# Design review: a minibinder against a Streptomyces acyl carrier protein

Target sequence: MSSTARRVREVLVSRLADWYGVAPEEVTDDRPFAEYGLTSRDSVVLTALLGRATGRQLPATLLWETPTPAALIAALTAEEEEERPAADGVTARPEDGRPGPATAPGRSPAGGSTGGPPT

Starting binder sequence: SNIADELMNALKKVKKVIDALDGKSKKFIKKILTDFRKFVKRTLKKLKDAGDDSAKARIEKRVRRFAINLIDELIELLKNPDELKKLVDIVVN

Folding the sequences together gives this model.
């Protein structure tokens, strides 16, 4: 479980218990927030608290768009992956400006014309 | 669309009242209104792109219900300054 998922669950459990008396074990990932009695006001406050807990600016309407803990966590972890600017996008595009191993000796693998993994 | 105009008019009524609030409370409510306006714009774009009238009607109904509930809750908060201050303290602190 990611640290984002843990922090999100801690905030959710704390707020649902404090505001609605929901026991921590009653908070499940697939249960819509509305089933606990979450109001529009409380969903806005909860979103602000989630933003502070995760270090993010979140739209006040987030819980309308992600109505369960599972959907919320998935959306937030997907955004983390998209906000890593160099890691996955760059490696997924073999260098347009660099000839592939087929045209230049790349790393000392099976030759520059190879698709071999780095050694 | 008609729903976007209805929602913006309701928000204008709330905005008139929030101008009398202190700085932190005013910023809190203004952020909510700003994020809601962005949500409305995104949702109207989804309505234009939706494939059939039934899907459009369902999306519009859900947005209208959410917006009405949010505006009603904001109005109640503005009537209860102690409750508003409590919420602002939670968010700011």
């Amino acid at each position: 479980m990611s640290s984002t998922a843990r922090r999100v669950r801690e905030v959710l459990v704390s707020r649902l218990a404090d505001w609605y008396g929901v026991a921590p074990e009653e908070v499940t990932d697939d249960r819509p927030f509305a089933e606990y009695g979450l109001t529009s006001r409380d969903s806005v406050v909860l979103t602000a608290l989630l933003g502070r807990a995760t270090g993010r600016q979140l739209p006040a309407t987030l819980l309308w768009e992600t109505p369960t803990p599972a959907a919320l966590i998935a959306a937030l972890t997907a955004e983390e992956e998209e906000e890593r600017p160099a890691a996955d996008g760059v490696t997924a595009r073999p260098e347009d400006g660099r000839p592939g191993p087929a045209t230049a000796p790349g790393r000392s693998p099976a030759g520059g014309s190879t698709g071999g993994p780095p050694t | 669309s008609n729903i976007a105009d209805e929602l913006m008019n309701a928000l204008k009524k709330v905005k008139k009242v929030i101008d009398a609030l202190d700085g932190k409370s005013k910023k809190f409510i203004k952020k909510i209104l700003t994020d809601f306006r962005k949500f409305v714009k995104r949702t109207l774009k989804k309505l234009k792109d939706a494939g059939d009238d039934s899907a459009k009607a369902r999306i519009e109904k859900r947005v209208r219900r959410f917006a009405i509930n949010l505006i009603d809750e904001l109005i109640e908060l503005l009537k209860n300054p102690d409750e508003l201050k409590k919420l602002v303290d939670i968010v700011v602190n």

The target is an acyl carrier protein from Streptomyces. Its site comprises the helical residues S40, R41, V44, V45, A48, L49 and R52, a loop running from L58 to T61, and the helical pair W64 and E65. The binder is a helical protein of 93 residues, and every mutation below is made in it.

All structures and binding outcomes here are computed predictions rather than experimental measurements. The starting binder, which has no reliable modelled pose on the target, is the first working design.

## Round 1: E73G and V91N

E73G removes an acidic side chain from binder helix 4, and V91N makes a helix 5 position polar. Neither original residue has contacts that can be assigned. The calculation rates the variant about level with the start, so neither mutation is kept. G73 only grazes target R41, and N91 only grazes target A48.

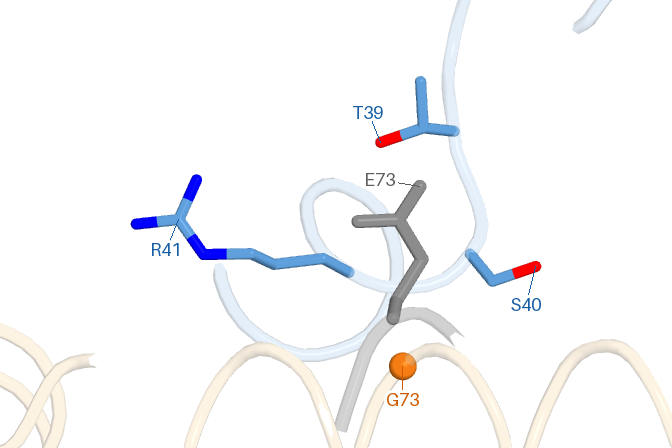
E73G near target T39, S40 and R41, with the old side chain in gray, the new residue in orange and the target's residues in blue. Throughout, dashed lines are the polar contacts of just the one model drawn; only those that persist from model to model count as bonds in the text.

## Round 2: R42K and F66H

R42K exchanges one positive side chain for another in helix 3, while F66H puts a smaller, more polar ring in helix 4. Again, the old residues have no defined partners. The variant is predicted to bind more tightly and becomes the working design.

K42 forms a salt bridge with target E65, and H66 rests against target W64. A charge pair beside a ring contact may help settle the binder in place, though the two contributions cannot be separated.

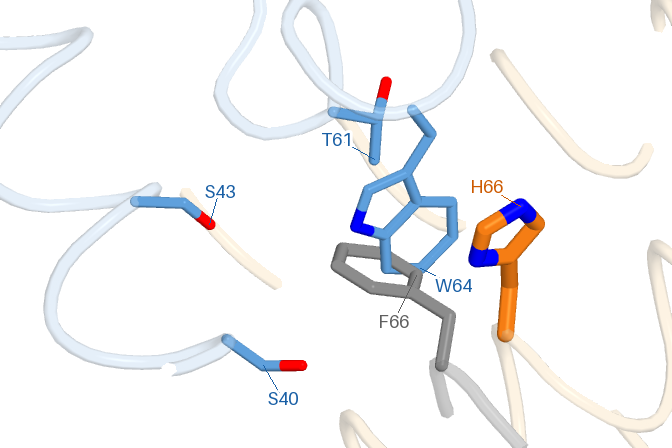
F66H with target S40, S43, T61 and W64.

## Round 3: F36L

F36, in helix 3, lies against target W64 and is changed to leucine. The calculation strongly favors this single mutation, and it is carried forward.

L36 still meets W64, and binder N69 gains a hydrogen bond to target S40. Leucine is hydrophobic but less bulky than phenylalanine, so it probably fits better beside the tryptophan and lets the neighboring helix settle.

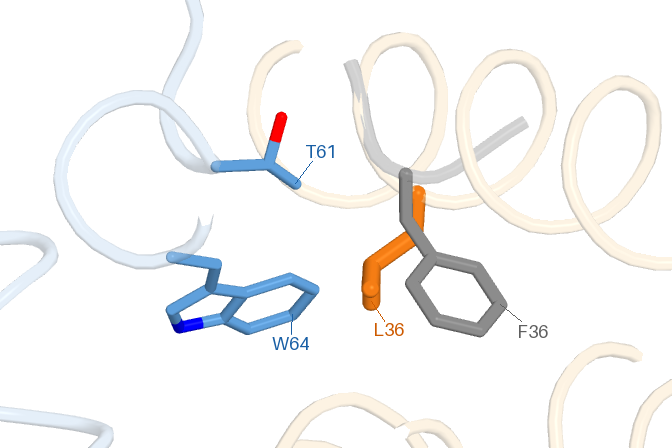
F36L beside target T61 and W64.

## Round 4: D35I and V91E

D35I replaces a helix 3 aspartate that touches target P59 and A60 and hydrogen-bonds to the A60 backbone. V91E replaces a helix 5 valine that contacts target V45 and A48 and bonds through its backbone to target R52. Predicted binding is far weaker, and the pair is dropped.

The variant has no dependable pose. Isoleucine cannot make the aspartate's hydrogen bond, and glutamate brings charge to a nonpolar patch, so either could be responsible.

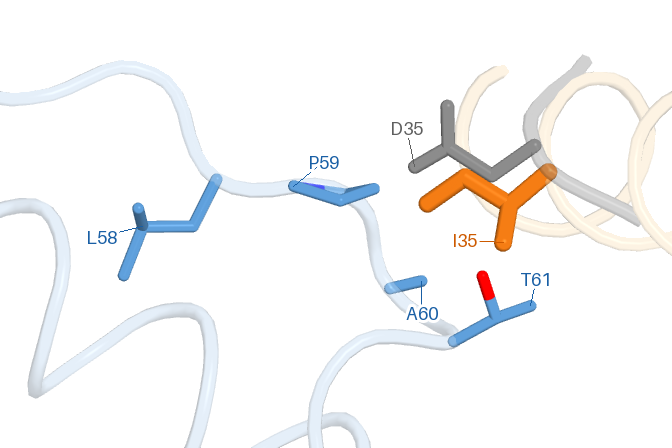
D35I, laid onto the working design's pose, with target L58, P59, A60 and T61.

## Round 5: D35I and E73S

D35I, at the target's P59 and A60, is now paired with E73S. In the working design, E73 lies against target S40 and R41 and hydrogen-bonds to the R41 backbone. The combination is heavily disfavored and is not kept.

Once more the binder cannot be placed with confidence. Suspicion falls on D35I, which this round shares with the previous one, although neither isolates it.

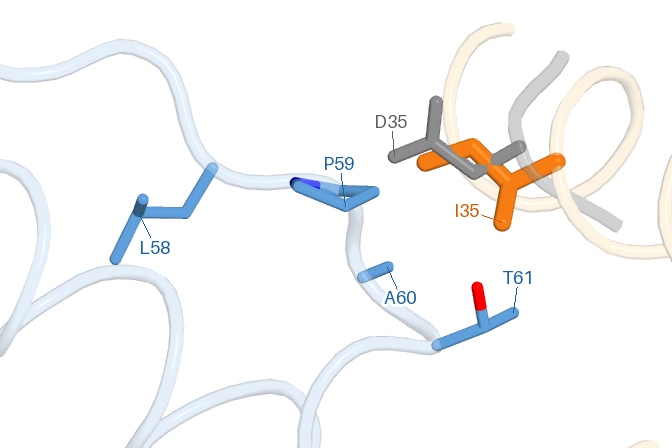
D35I from this variant, superimposed on the working design's pose, beside target L58 to T61.

## Round 6: L36F and H66Y

Both binder residues touch target W64, and both are enlarged: L36 returns to phenylalanine and H66 becomes tyrosine. This variant is predicted to bind much more weakly, so the working design stands.

Both rings still reach W64, and Y66 adds a backbone hydrogen bond to target S40, but binder N69 loses its own bond to S40. Undoing round 3 could explain the decline, leaving the tyrosine's effect uncertain.

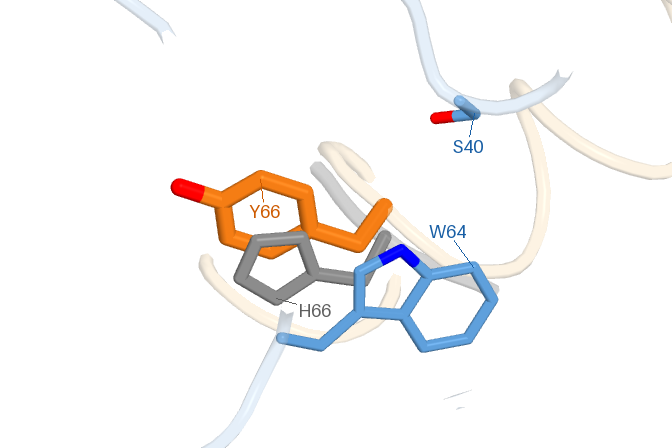
H66Y with target S40 and W64.

## Round 7: T43Q

T43, in helix 3, has no lasting contact with the target and is replaced by the longer glutamine. Predicted binding is essentially unchanged, and the threonine stays. Q43 just brushes target E65, while binder A67 loses contact with target W64. The position seems peripheral to the interface.

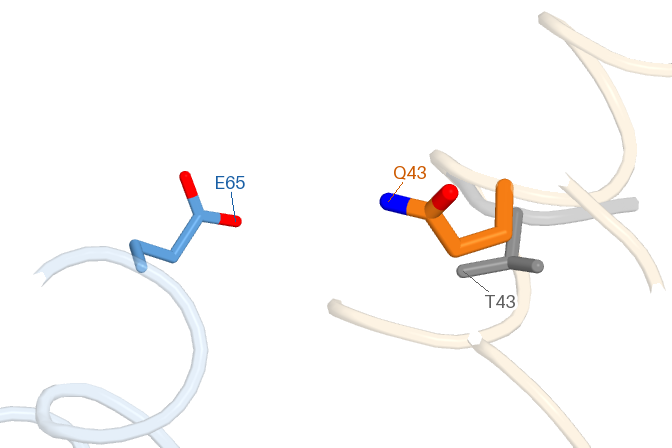
T43Q near target E65.

## Round 8: L36Y and N93L

L36Y puts a tyrosine where leucine meets target W64. N93L changes the binder's terminal loop residue, whose backbone hydrogen-bonds to target R52. The calculation disfavors the pair by a wide margin, and both are set aside.

Y36 makes only glancing contact with target T61, L93 scarcely reaches R52, and the bond from binder N69 to target S40 disappears. An aromatic ring again appears to fit poorly at position 36, though N93L may share the cost.

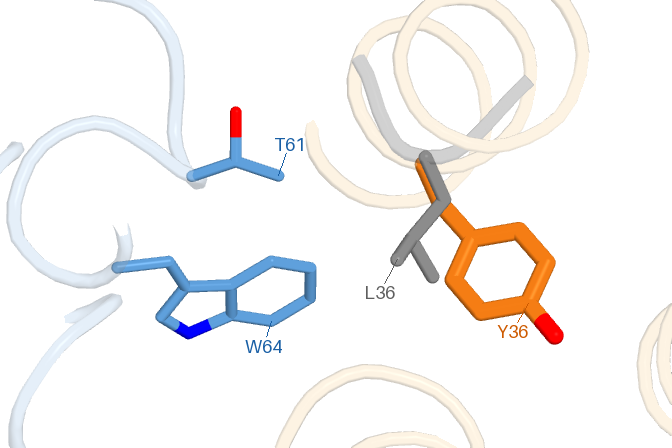
L36Y beside target T61 and W64.

## Round 9: D35L and L36I

Two helix 3 neighbors change together: D35, which holds the target loop at P59 and A60, becomes leucine, and L36, against target W64, becomes isoleucine. Much weaker binding is predicted, and neither mutation is retained.

No trustworthy pose emerges. Leucine resembles aspartate in shape but lacks its hydrogen-bonding oxygens, which suggests that shape is not enough at position 35. Isoleucine's different branching could also disturb the fit at 36.

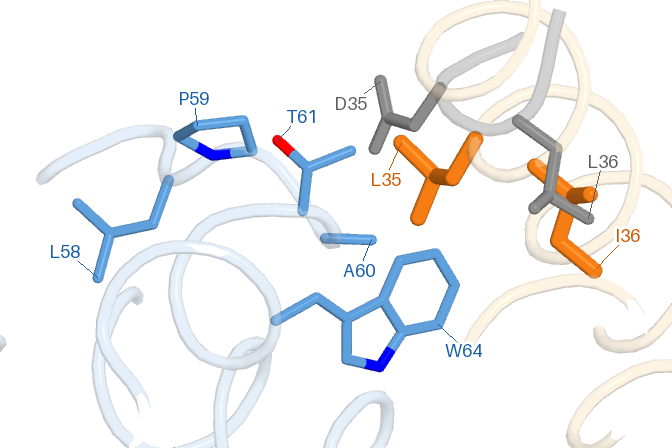
D35L and L36I with target L58, P59, A60, T61 and W64.

## Round 10: D35F

D35 alone is mutated, placing a phenylalanine where the aspartate meets target P59 and A60. The mutation is strongly disfavored and is discarded.

This one substitution is enough to leave the binder without a reliable pose. Loss of the hydrogen bond to the A60 backbone is a likely cause, perhaps compounded by the ring's bulk.

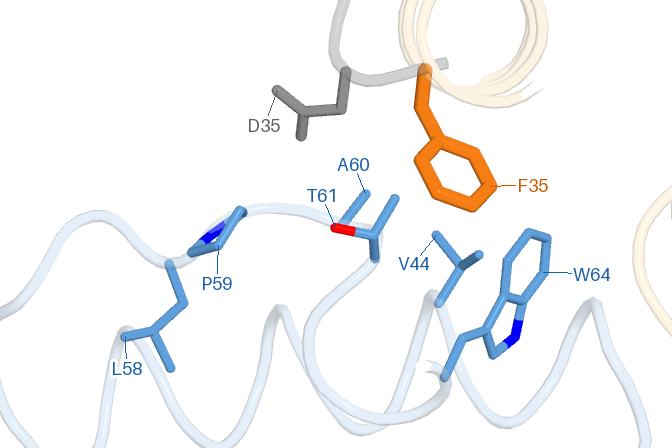
D35F among target V44, L58, P59, A60, T61 and W64.

## Round 11: K48I and I90V

K48I alters a helix 3 residue with no persistent target partner. I90V shortens a helix 5 residue that leans on target L49 and bonds through its backbone to target R52. The calculation sees little difference, and the working design is unchanged.

Binder I48 also lacks a steady partner, and binder V90 only skims L49 and R52. Binder E73 gains a hydrogen bond to the backbone of target S40, which might offset the looser helix 5 contact.

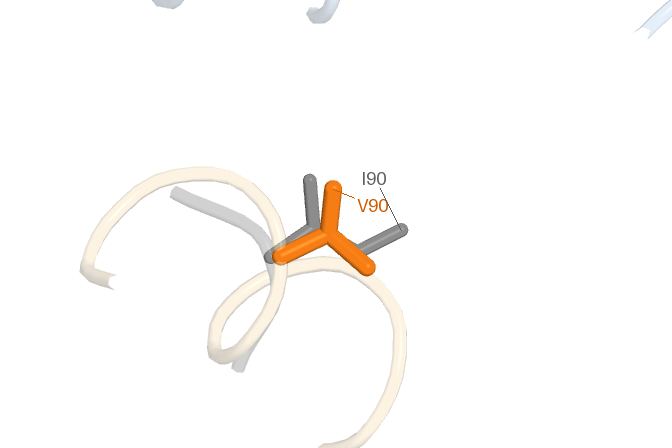
I90V, with the old binder laid onto the new pose and no target residue near enough to draw.

## Round 12: F39I and H66M

Two rings give way to aliphatic side chains. F39, in helix 3, contacts target T61 and W64, and H66, in helix 4, also contacts W64. With isoleucine and methionine in their places, the design is predicted to bind far more weakly and is not adopted.

The new residues keep the same partners, but binder A67 loses target W64 and binder N69 loses its bond to target S40. Helix 4 may sit differently, although the contacts do not show which mutation is responsible.

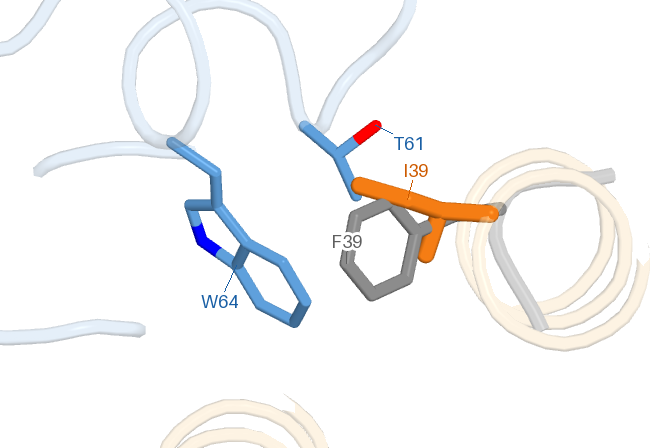
F39I by target T61 and W64, with the old binder laid onto the new pose.

## Round 13: E73K

E73K reverses the charge of the helix 4 residue that touches target S40 and R41 and bonds to the R41 backbone. The variant is predicted to bind more weakly, so the glutamate remains.

K73 finds no stable contact. Besides giving up the glutamate's interactions, a lysine here is plausibly repelled by the positive R41.

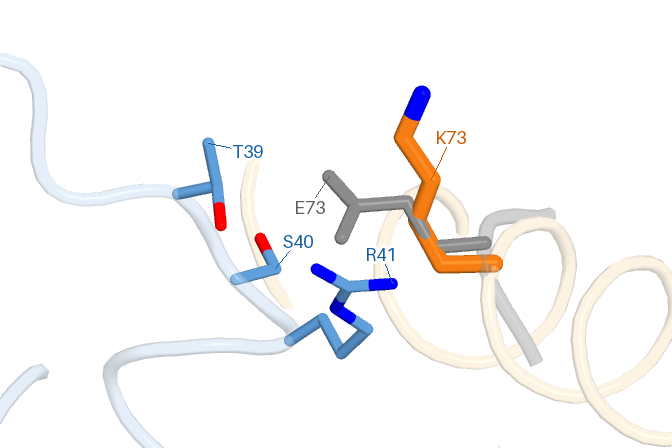
E73K near target T39, S40 and R41.

## Round 14: L70V and E73T

Both mutations put beta-branched residues in helix 4. L70 spans target S40, V44 and W64, while E73 meets target S40 and R41. The calculation strongly disfavors the result, and it goes no further.

V70 retains only W64, and T73 contacts V44. Elsewhere, binder I32, F39 and L77 gain target A60, E65 and R41, respectively, while binder A67 and V91 lose target W64 and V45. Valine's shorter reach, or the lower helix propensity of both new residues, may underlie this rearrangement.

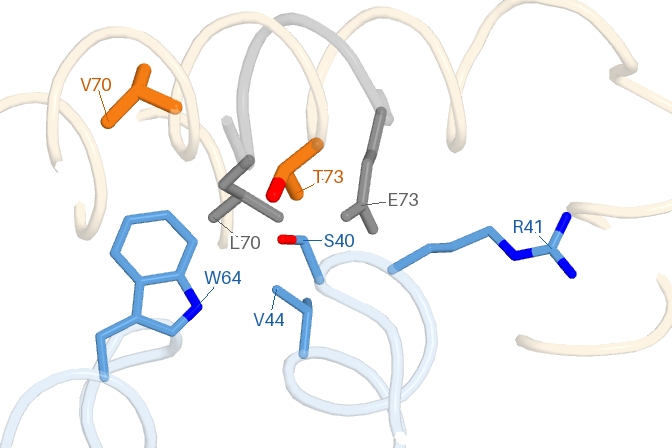
E73T and L70V with target S40, R41, V44 and W64, the old binder laid onto the new pose.

## Round 15: D35K

D35K puts a long, positive side chain in place of the aspartate bonded to the backbone of target A60. Predicted binding weakens sharply, and D35 is retained.

The pose is again undefined, so polarity alone does not appear to suffice. All the substitutions at this position are consistent with a need for a short hydrogen-bond acceptor facing the target loop.

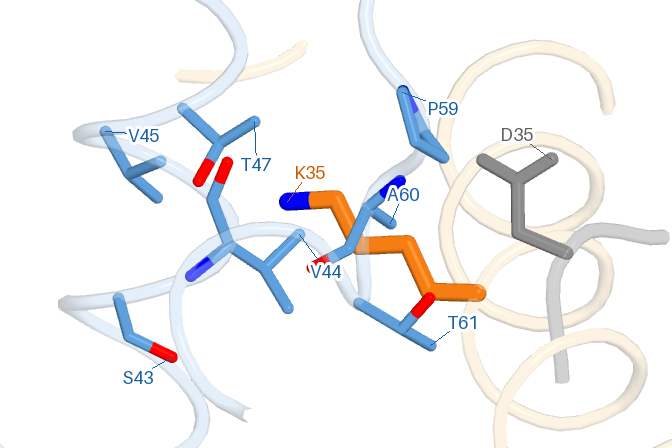
D35K, laid onto the working design's pose, with target S43, V44, V45, T47, P59, A60 and T61.

## Round 16: F39K and E73S

F39K replaces the ring lying against target T61 and W64, and E73S shortens the residue at target S40 and R41. This pair is predicted to bind more tightly and becomes the working design.

K39 keeps both of the ring's partners and adds a salt bridge to target E65, while S73 still touches R41. Binder R62 also pairs with E65, and binder I32 and V63 gain target A60 and W64, respectively. In exchange, binder A67 loses W64, binder L70 loses target V44, and binder N69 loses its bond to S40, which is evidently dispensable here.

Lysine probably suits position 39 because its carbon chain can cover the tryptophan while its charged tip reaches the glutamate. Neither mutation is tested alone, however, so the gain belongs to the pair.

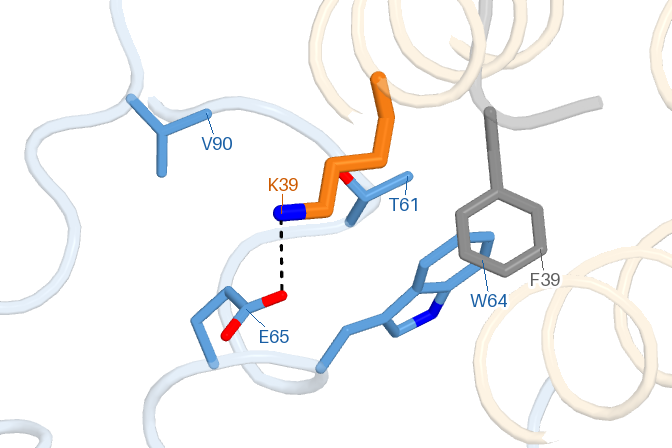
F39K with the target's T61, W64, E65 and V90.

## The resulting design: F36L, F39K, R42K, F66H and E73S

The round 16 design is the best overall. It has a confidently modelled interface and is predicted to bind far more tightly than the start.

Final binder sequence: SNIADELMNALKKVKKVIDALDGKSKKFIKKILTDLRKKVKKTLKKLKDAGDDSAKARIEKRVRRHAINLIDSLIELLKNPDELKKLVDIVVN

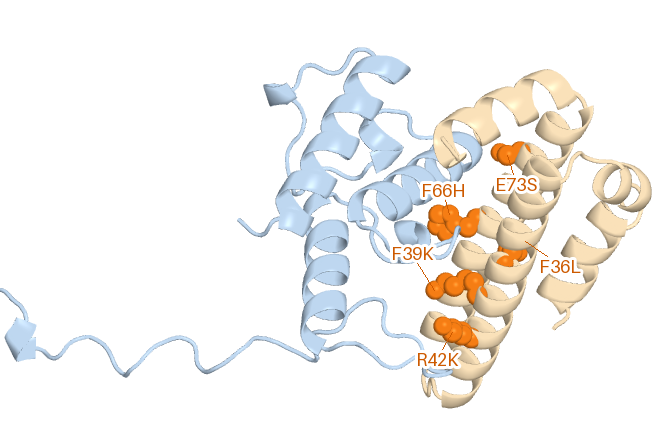
The final complex, with the target in pale blue, the binder in pale orange and the side chains that differ from the start as orange spheres.

## What this target wants from a binder

At the target loop, the predictions favor aspartate at binder position 35, hydrogen-bonded to the A60 backbone, with binder K31 bonding to the backbone of target L58 nearby. Around target W64 they favor a cluster of binder L36, K39, V63, H66 and L70, in which leucine at 36 has the clearest individual support. Target E65 is best met by positive side chains, here binder K39 and R62. Binder K42 is retained, but its earlier salt bridge is not part of the final interface.

Along the target helix from R41 to R52, the model uses hydrophobic binder residues F28, I32, L77, L87, I90 and V91. Binder E83 forms a salt bridge with R41, and the backbone of binder residues 90 to 93 bonds to R52. These positions are either unmutated or changed only in pairs, so their preferences are less certain. A small serine is accommodated at binder position 73, at least alongside K39.

The predictions argue against replacing D35, placing an aromatic ring at 36, or putting lysine at 73. They also disfavor F39I with H66M and L70V with E73T, and cast doubt on a charge at 91, though those warnings rest on paired mutations.